# Meeting Arginines and Open Backbone: A Heavy and Light Chain Interface on a VapC Toxin

The site studied here posed a mixed chemical problem. Several arginines projected from it, so a binder had to satisfy or tolerate much positive charge. Between them lay stretches of exposed backbone, glycines and a few nonpolar side chains, which offered hydrogen-bonding groups and small patches for packing. The target was a VapC family toxin from a Deltaproteobacteria bacterium, and the binder was an antibody Fv with one heavy and one light variable domain.

All structures and binding outcomes described here were computed, not measured in a laboratory.

Target sequence: MDRRVTSRWLFDTSVYVAVLRDEAFAREFRPRYLRDIPHTHFSSVVAQELLAGARTPRHERQAGALYEPFERARRFVTPSHRVWKETGTLLAALARKQPRLRSKLARGFLNDVLIALSARGIGAAVVTRNGEDFRLIQQFRTFGLDVI

Starting heavy and light chains: VH: QVQLQQSDAELVKPGASVKISCKASGYDFDEYVMHWAKQKPEQGLEWIGYIDPNDGDTKYNEKFKGKATLTADKSSSTAYMQLNSLTSEDSAVYFCKRGFQDHWGQGTTLTVSS VL: DIQMTQSPASLSVSVGETVTITCRASENIKNFLAWYQQKQGKSPQLLVYAASNLFDGVPSRFSGSGSGTQYSLKINSLQSEDFGSYYCQHSLVYPRTFGGGTRLEIK

Modelled complex:
């Protein structure tokens, strides 16, 4: 082997927010970002979250600069009908198996499930700064998870 | 119910080519990447590569570049692996596998003999 | 490539015994580790994923553990249907290499 080939990656919103808002994190993460970006897909759920959090036209342009190259490169991933149905099934199983966590069925956790199941389909690992939610999802469905 | 039905066993001569099929049912074929693996008798498993049926993207283990070619036909929900310039070292069982670790085809035995 | 060293290569044991199979990765694989069971003439079947999560329908006598470079599959109170071959596989980077396998045979 003359060159190491990295896995497929799918960064969640927490990673992109940290890149944009945390200078120390951005500096430490940059070598990985540059190495991994050719093998990374972008989730439409993440794009939606970044845009929903944009408070100014400048924030909106920053979000666009992150995801638009992936649209052009056809590395953009949108939850399919089946992913939406599986999300419903997973949320129901969680509510049955762990009733104390029923409040986690809020919108933010639903988005995490959509991200995880989309990554699962394309063989990508989720990269996140929020390990708690994704580890819970991983108890119900297989997917790769790299908590940073 | 997810099923991956592979083509029948093949007996071929050295130097020939073969195309092994993997027909998917019970799920949306273009939502998941399809992986392929090789297993020789009394030896371990080797990962060959994957294909993303959605856009045709492929990744290969360097060991199999030039030997294997992965394709997919969305209209028939079928993935294919072509093996070229066959030698006795290619005699093995070949598996297709959906997505991240959860469903395997039944395997296709390839015997390369003169 | 990340090398996966699996041990033992074979093991002869009796029904009811407890067995531990190990895999060592040549570098940290961050729990990107699966265990498969393969019966003779059949395809591999997933037992454990992400190092420690038991796949649906797998009996609770199976468990996975480990982190970093060291991982284990434990089978408590072996049953007759547990004999066969076991493989680990990492999925951190490509190629997604397998361990050499462990043949579990009846004594």

Residues were numbered sequentially along each chain. In the starting model, heavy E31 paired with target R82, while heavy D52 and D57 paired with target R8. Light F32 lay against target A125, G144, L145 and D146, and light Y94 exchanged backbone hydrogen bonds with target V5. Each design below changed the current parent sequence, and became the new parent only if its predicted binding was better.

## Heavy CDR3 and the light-chain loops

The first design combined heavy F100→L with light N53→K, and its predicted binding was sharply reduced, so the parent sequence stood. In the parent, heavy F100 in CDR3 lay against target G123, and its backbone hydrogen-bonded to target T142. Light N53 in CDR2 only grazed target Q138 and Q139. The variant could not be placed reliably. Leucine's lack of an aromatic ring may have mattered, but the lysine came with it.

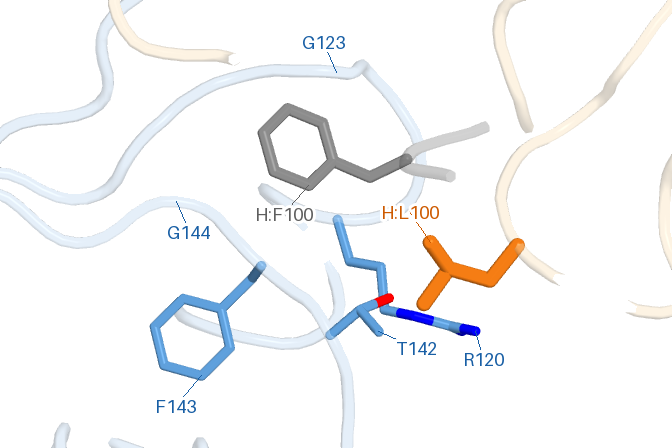
Heavy F100→L, with the old side chain gray, the new one orange and target residues including G123 and T142 blue, laid onto the earlier design's pose. Only one of the repeated predictions is pictured each time, with dashes for its possible hydrogen bonds; the text goes by what most predictions agree on, which may be fewer bonds.

The next design joined light E27→D with light V93→Y. Predicted binding was improved, and both substitutions entered the parent sequence. In CDR1, D27 kept the salt bridge that E27 had made with target R4. In CDR3, V93 had touched target T6, whereas Y93 lay against R4. An aromatic face can sit well against arginine, which may have helped, though the pair was not separated.

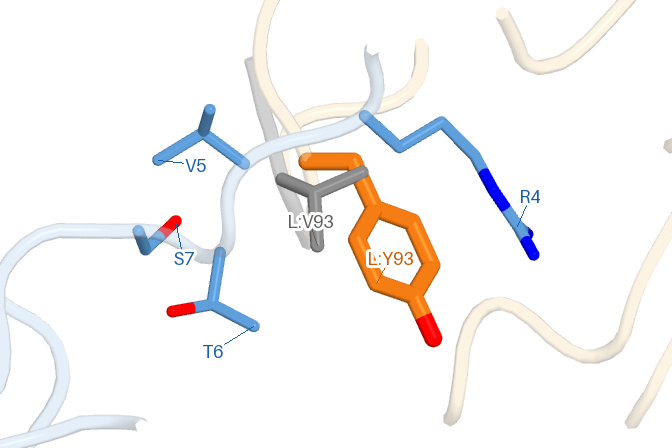
Light V93→Y in CDR3, shown with target R4, V5, T6 and S7.

Light A50→Q and light Y94→W were then made together, and predicted affinity was far lower; neither was kept. The Q50 side chain, in CDR2, moved from target Q138 to G144 and L145 and hydrogen-bonded to the backbone of L145. In CDR3, W94 kept its paired backbone hydrogen bonds with target V5, and its side chain gained one to the backbone of T6. Light N53 also gained a hydrogen bond to Q138, while light Y49 lost its contact with R141. These contacts did not explain so large a drop.

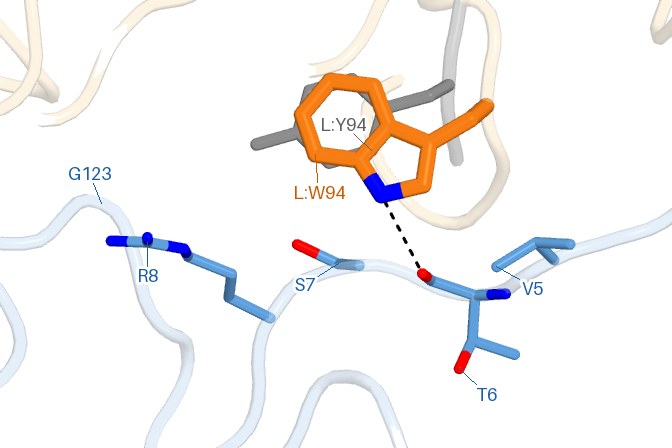
Light Y94→W in CDR3, shown with target V5, T6, S7, R8 and G123.

With heavy G99→S and light Y93→G, predicted binding was again greatly reduced, and the parent sequence was unchanged. Heavy G99, in CDR3, had made no steady contact with the target, while light Y93 had rested against target R4. The model gave no trustworthy placement for the variant. Glycine has no side chain with which to cover R4, a possible reason for the loss, although the serine could not be excluded.

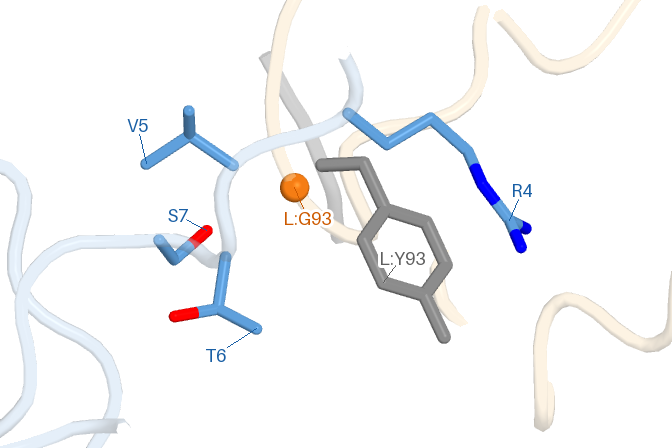
Light Y93→G, laid onto the earlier design's pose beside target R4, V5, T6 and S7.

## Heavy CDR1 and CDR2 beside the arginines

Heavy K59→Q came with light A50→V, a pairing for which predicted affinity was much lower, so both were dropped. Heavy K59, in CDR2, had made only slight contact with target V5 and H39; light A50 had sat against target Q138. No dependable pose emerged for the variant. Valine is bulkier than alanine and glutamine lacks lysine's charge, but the contacts did not show which change was responsible.

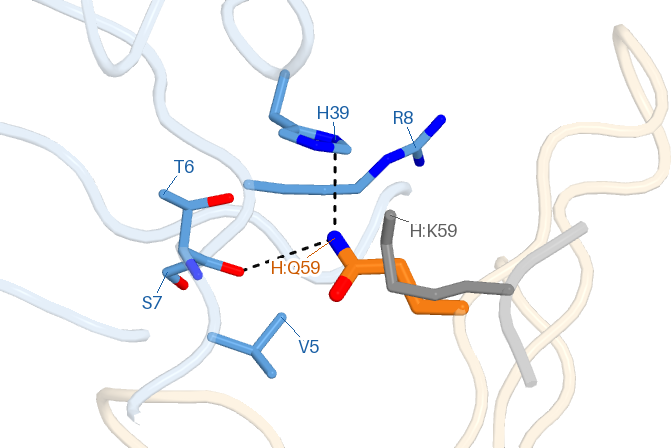
Heavy K59→Q in CDR2, shown with target V5, T6, S7, R8 and H39.

A single substitution, heavy Y32→I in CDR1, reduced predicted binding, and Y32 was retained. Tyrosine had lain against target G121; isoleucine made only light contact with R82 and G121. Elsewhere, light D27 gained packing against target R4, and light R96 gained a hydrogen bond to target S7, yet these did not make up the loss. The likeliest reason was the missing aromatic ring.

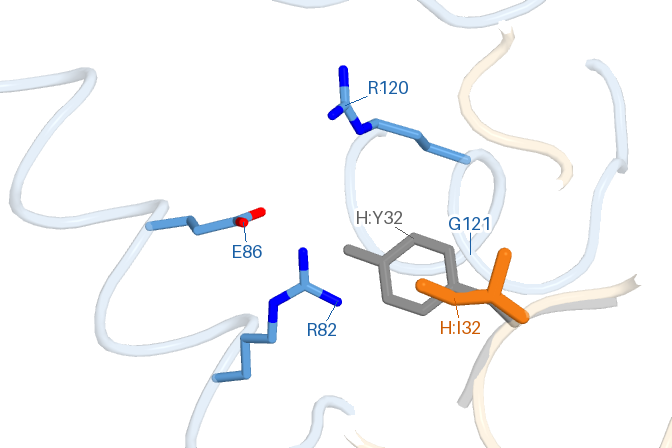
Heavy Y32→I in CDR1, shown with target R82, E86, R120 and G121.

Heavy Y50→R, also made alone, was predicted to hurt binding severely, and the parent sequence kept its tyrosine. From CDR2, Y50 had both hydrogen-bonded to target R8 and packed against it. The arginine variant had no reliable placement. Since R8 is itself positively charged, repulsion between like charges offered a simple explanation.

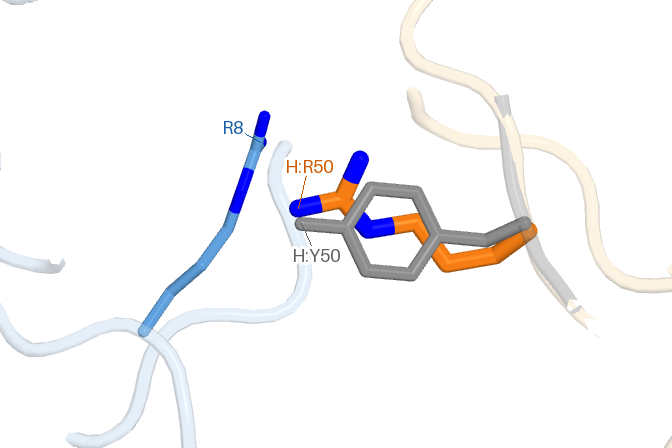
Heavy Y50→R, laid onto the earlier design's pose beside target R8.

Heavy V33→M and light Y93→E were tested as a pair, with a large fall in predicted affinity, and neither was carried forward. In CDR1, V33 had shared backbone hydrogen bonds with target G121 while its side chain met I122. Light Y93 had covered target R4. The variant was not placed with confidence. An acid near R4 might have looked attractive on charge alone, so perhaps methionine's extra length was at fault, but the pair left this open.

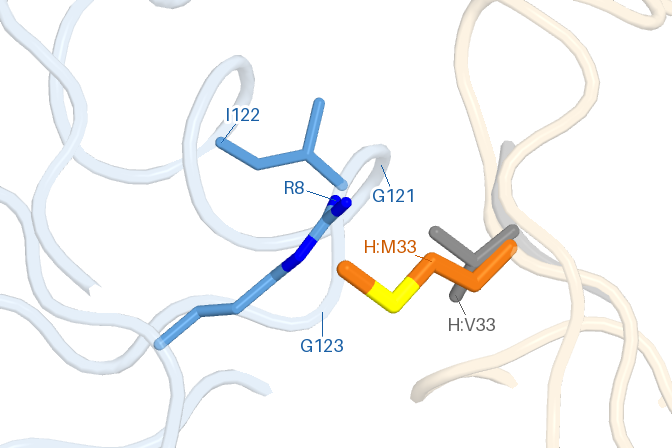
Heavy V33→M, laid onto the earlier design's pose beside target R8, G121, I122 and G123.

## The light-chain cradle and the heavy CDR1 ring

Light F32→Y and light Y49→R formed the next design, for which predicted binding was far poorer, leaving the parent sequence as before. F32, in CDR1, had packed against target A125, G144, L145 and D146. Y49, a framework residue beside CDR2, had contacted target Q138, R141 and T142, its side chain hydrogen-bonding to the backbone of Q138. The variant's pose was unreliable. Arginine at 49 would have brought positive charge towards target R141, a plausible liability, though F32→Y was not tested separately.

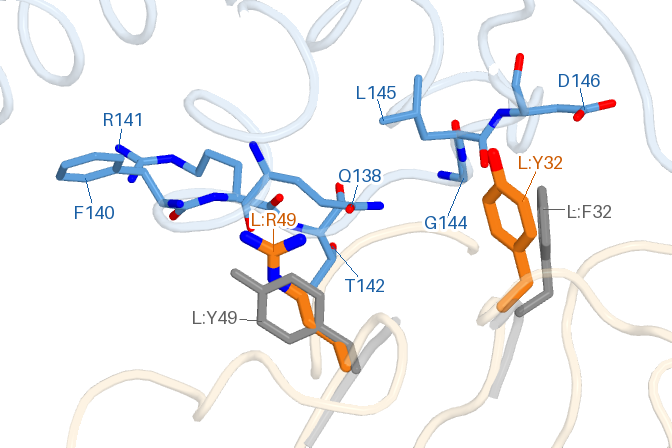
Light F32→Y and Y49→R, laid onto the earlier design's pose beside target residues including Q138, R141, G144 and L145.

Heavy Y32→F was a lone substitution. Predicted affinity was higher, and F32 joined the parent sequence. The phenylalanine kept contact with target G121 and added packing against R82. At a distance, the light Y49 side chain also gained a hydrogen bond to the backbone of target Q139. The result suggested that the aromatic ring mattered here and the hydroxyl did not.

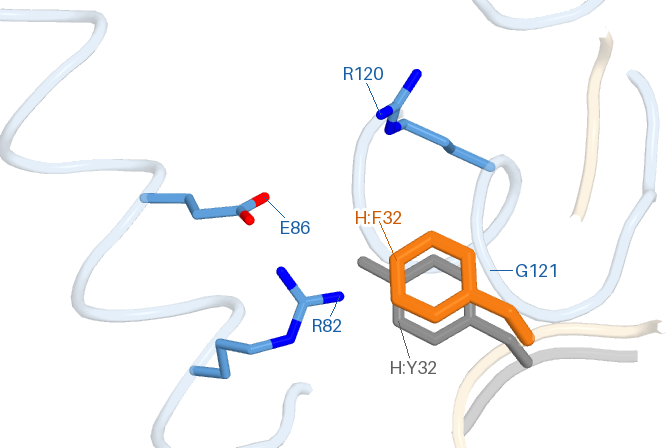
Heavy Y32→F in CDR1, shown with target R82, E86, R120 and G121.

Heavy F32→A was next combined with heavy D52→E, and predicted binding dropped steeply; F32 and D52 remained. Alanine retained only a faint contact with target G121. In CDR2, E52 preserved the salt bridge with target R8 but not the packing against it. Heavy F100 also lost its contacts with target F143 and G144. Losing the ring at 32 was a likely contributor, in line with the isoleucine result, but the design did not isolate it.

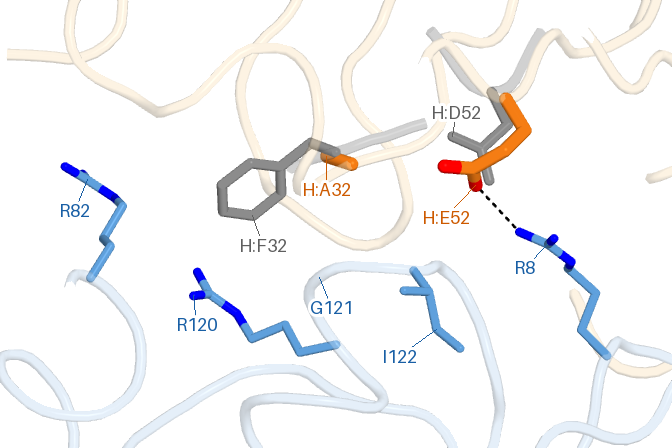
Heavy F32→A and D52→E, shown with target R8, R82, R120, G121 and I122.

## The light framework, the acidic residues and both CDR rims

Light Y49→T and light Y93→F together gave a much lower predicted affinity, and the parent sequence kept both tyrosines. Y49 had packed against target Q138, R141 and T142, with side-chain hydrogen bonds to the backbone of Q138 and Q139; Y93 had lain on R4. The variant could not be positioned dependably. Threonine is smaller and has no ring, so it probably could not replace Y49's contacts, but Y93→F may also have contributed.

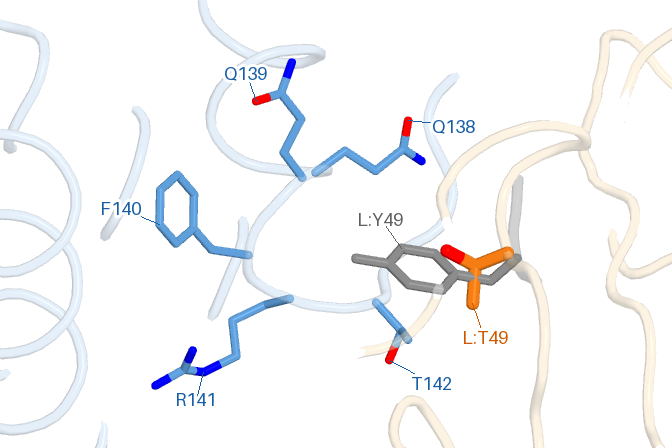
Light Y49→T, laid onto the earlier design's pose beside target Q138, Q139, F140, R141 and T142.

For heavy D57→Y with light Y93→W, predicted binding was drastically reduced, and neither substitution was adopted. Heavy D57, in CDR2, had formed a salt bridge with target R8, and light Y93 had covered R4. Again there was no credible pose to compare. Neutral tyrosine could not have replaced the charge pairing with R8, one possible cause, while the effect of tryptophan remained unresolved.

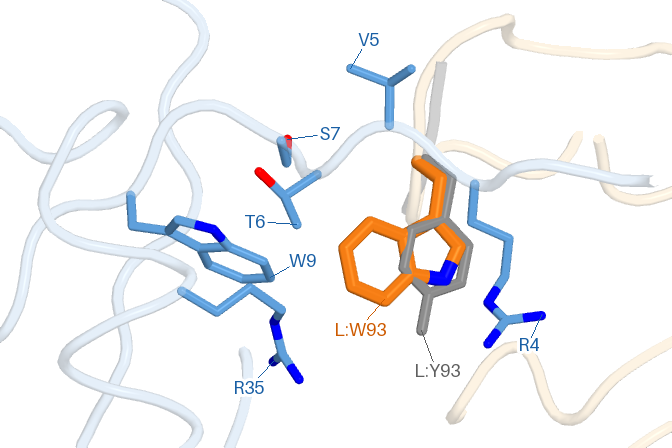
Light Y93→W, laid onto the earlier design's pose beside target residues including R4, T6, W9 and R35.

Heavy D102→S and light A50→Q were made together, and predicted affinity was lower, so the parent sequence was retained. In CDR3, D102 had formed a salt bridge with target R120; S102 made no steady contact. Q50 left target Q138 for G144 and hydrogen-bonded to the backbone of L145. Light F32 gained W9 but lost G144, light N53 and Y93 gained hydrogen bonds to Q138 and D2, and light Y49 lost packing on Q138. The heavy F100 backbone hydrogen bond to T142 also disappeared. The broken charge pair was a reasonable suspect, not a proven one.

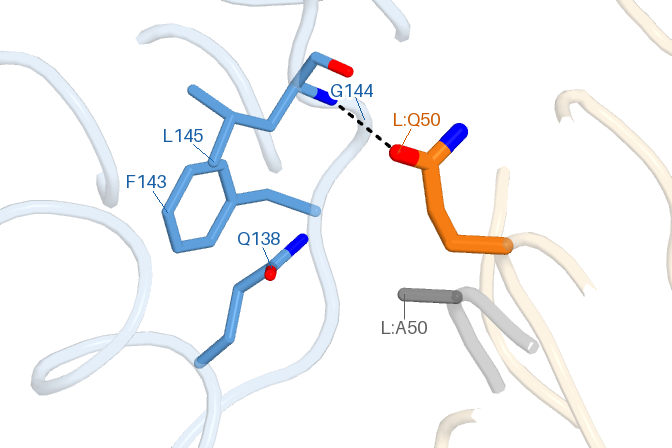
Light A50→Q in CDR2, shown with target Q138, F143, G144 and L145.

Heavy D52→L and light L92→W made up another paired design. Predicted binding was improved, and both changes were carried forward. In CDR2, D52 had paired with target R8; L52 turned to I122 instead. In light CDR3, L92 had skimmed S7 and W9, whereas W92 packed against W9 and D146, and its backbone hydrogen-bonded to S7. Heavy D28 and V33 gained contacts with R82 and G123, and light N53 gained a hydrogen bond to Q138. Added nonpolar contact may have outweighed the lost salt bridge, but the two substitutions were not separated.

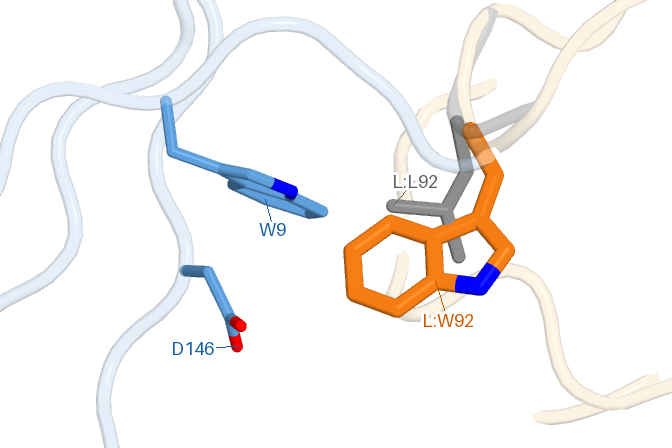
Light L92→W in CDR3, shown with target W9 and D146.

This was the best design overall, with predicted binding far better than that of the starting sequence. It carried heavy Y32→F and D52→L, and light E27→D, L92→W and V93→Y.

Final heavy and light chains: VH: QVQLQQSDAELVKPGASVKISCKASGYDFDEFVMHWAKQKPEQGLEWIGYILPNDGDTKYNEKFKGKATLTADKSSSTAYMQLNSLTSEDSAVYFCKRGFQDHWGQGTTLTVSS VL: DIQMTQSPASLSVSVGETVTITCRASDNIKNFLAWYQQKQGKSPQLLVYAASNLFDGVPSRFSGSGSGTQYSLKINSLQSEDFGSYYCQHSWYYPRTFGGGTRLEIK

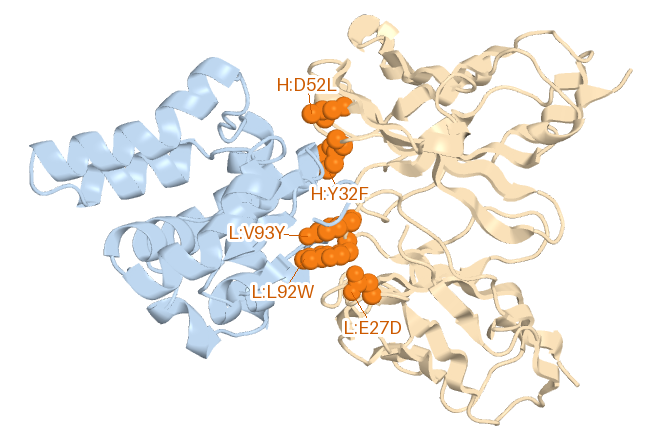
The whole final complex, with the target pale blue, the binder pale orange and the side chains that differ from the start as orange spheres.

## What this site wanted from a binder

The clearest lessons came from substitutions made alone. At heavy 32, the predictions favored phenylalanine over tyrosine, and tyrosine over isoleucine: a flat aromatic ring beside target R82 and G121, with no need for a hydroxyl. At heavy 50, they favored tyrosine against target R8 and strongly disfavored arginine.

Other lessons were less certain because substitutions came in pairs. The final model kept acids facing arginines: heavy E31 to R82, D57 to R8, D102 to R120, and light D27 to R4. Designs that removed D57 or D102 were predicted to be worse, each with a second change. Not every acid was needed, since leucine replaced D52 in an improved design.

On the light chain, the predictions favored keeping F32 against the A125 and G144 to D146 surface, Y49 over Q138 to T142, and small A50 beside Q138. Tyrosine at 93 appeared in an improved design, while glycine, glutamate, phenylalanine and tryptophan there appeared only in poorer ones, always with a partner. Tryptophan at 92 looked promising beside W9.

The broad advice was to meet the arginines with acids or aromatic rings, to keep the backbone hydrogen bonds to V5 and G121, and to avoid adding positive charge near R8 or, more tentatively, R141. Extra hydrogen bonds alone were a poor guide: both designs with light A50→Q gained some, yet were predicted to bind less well.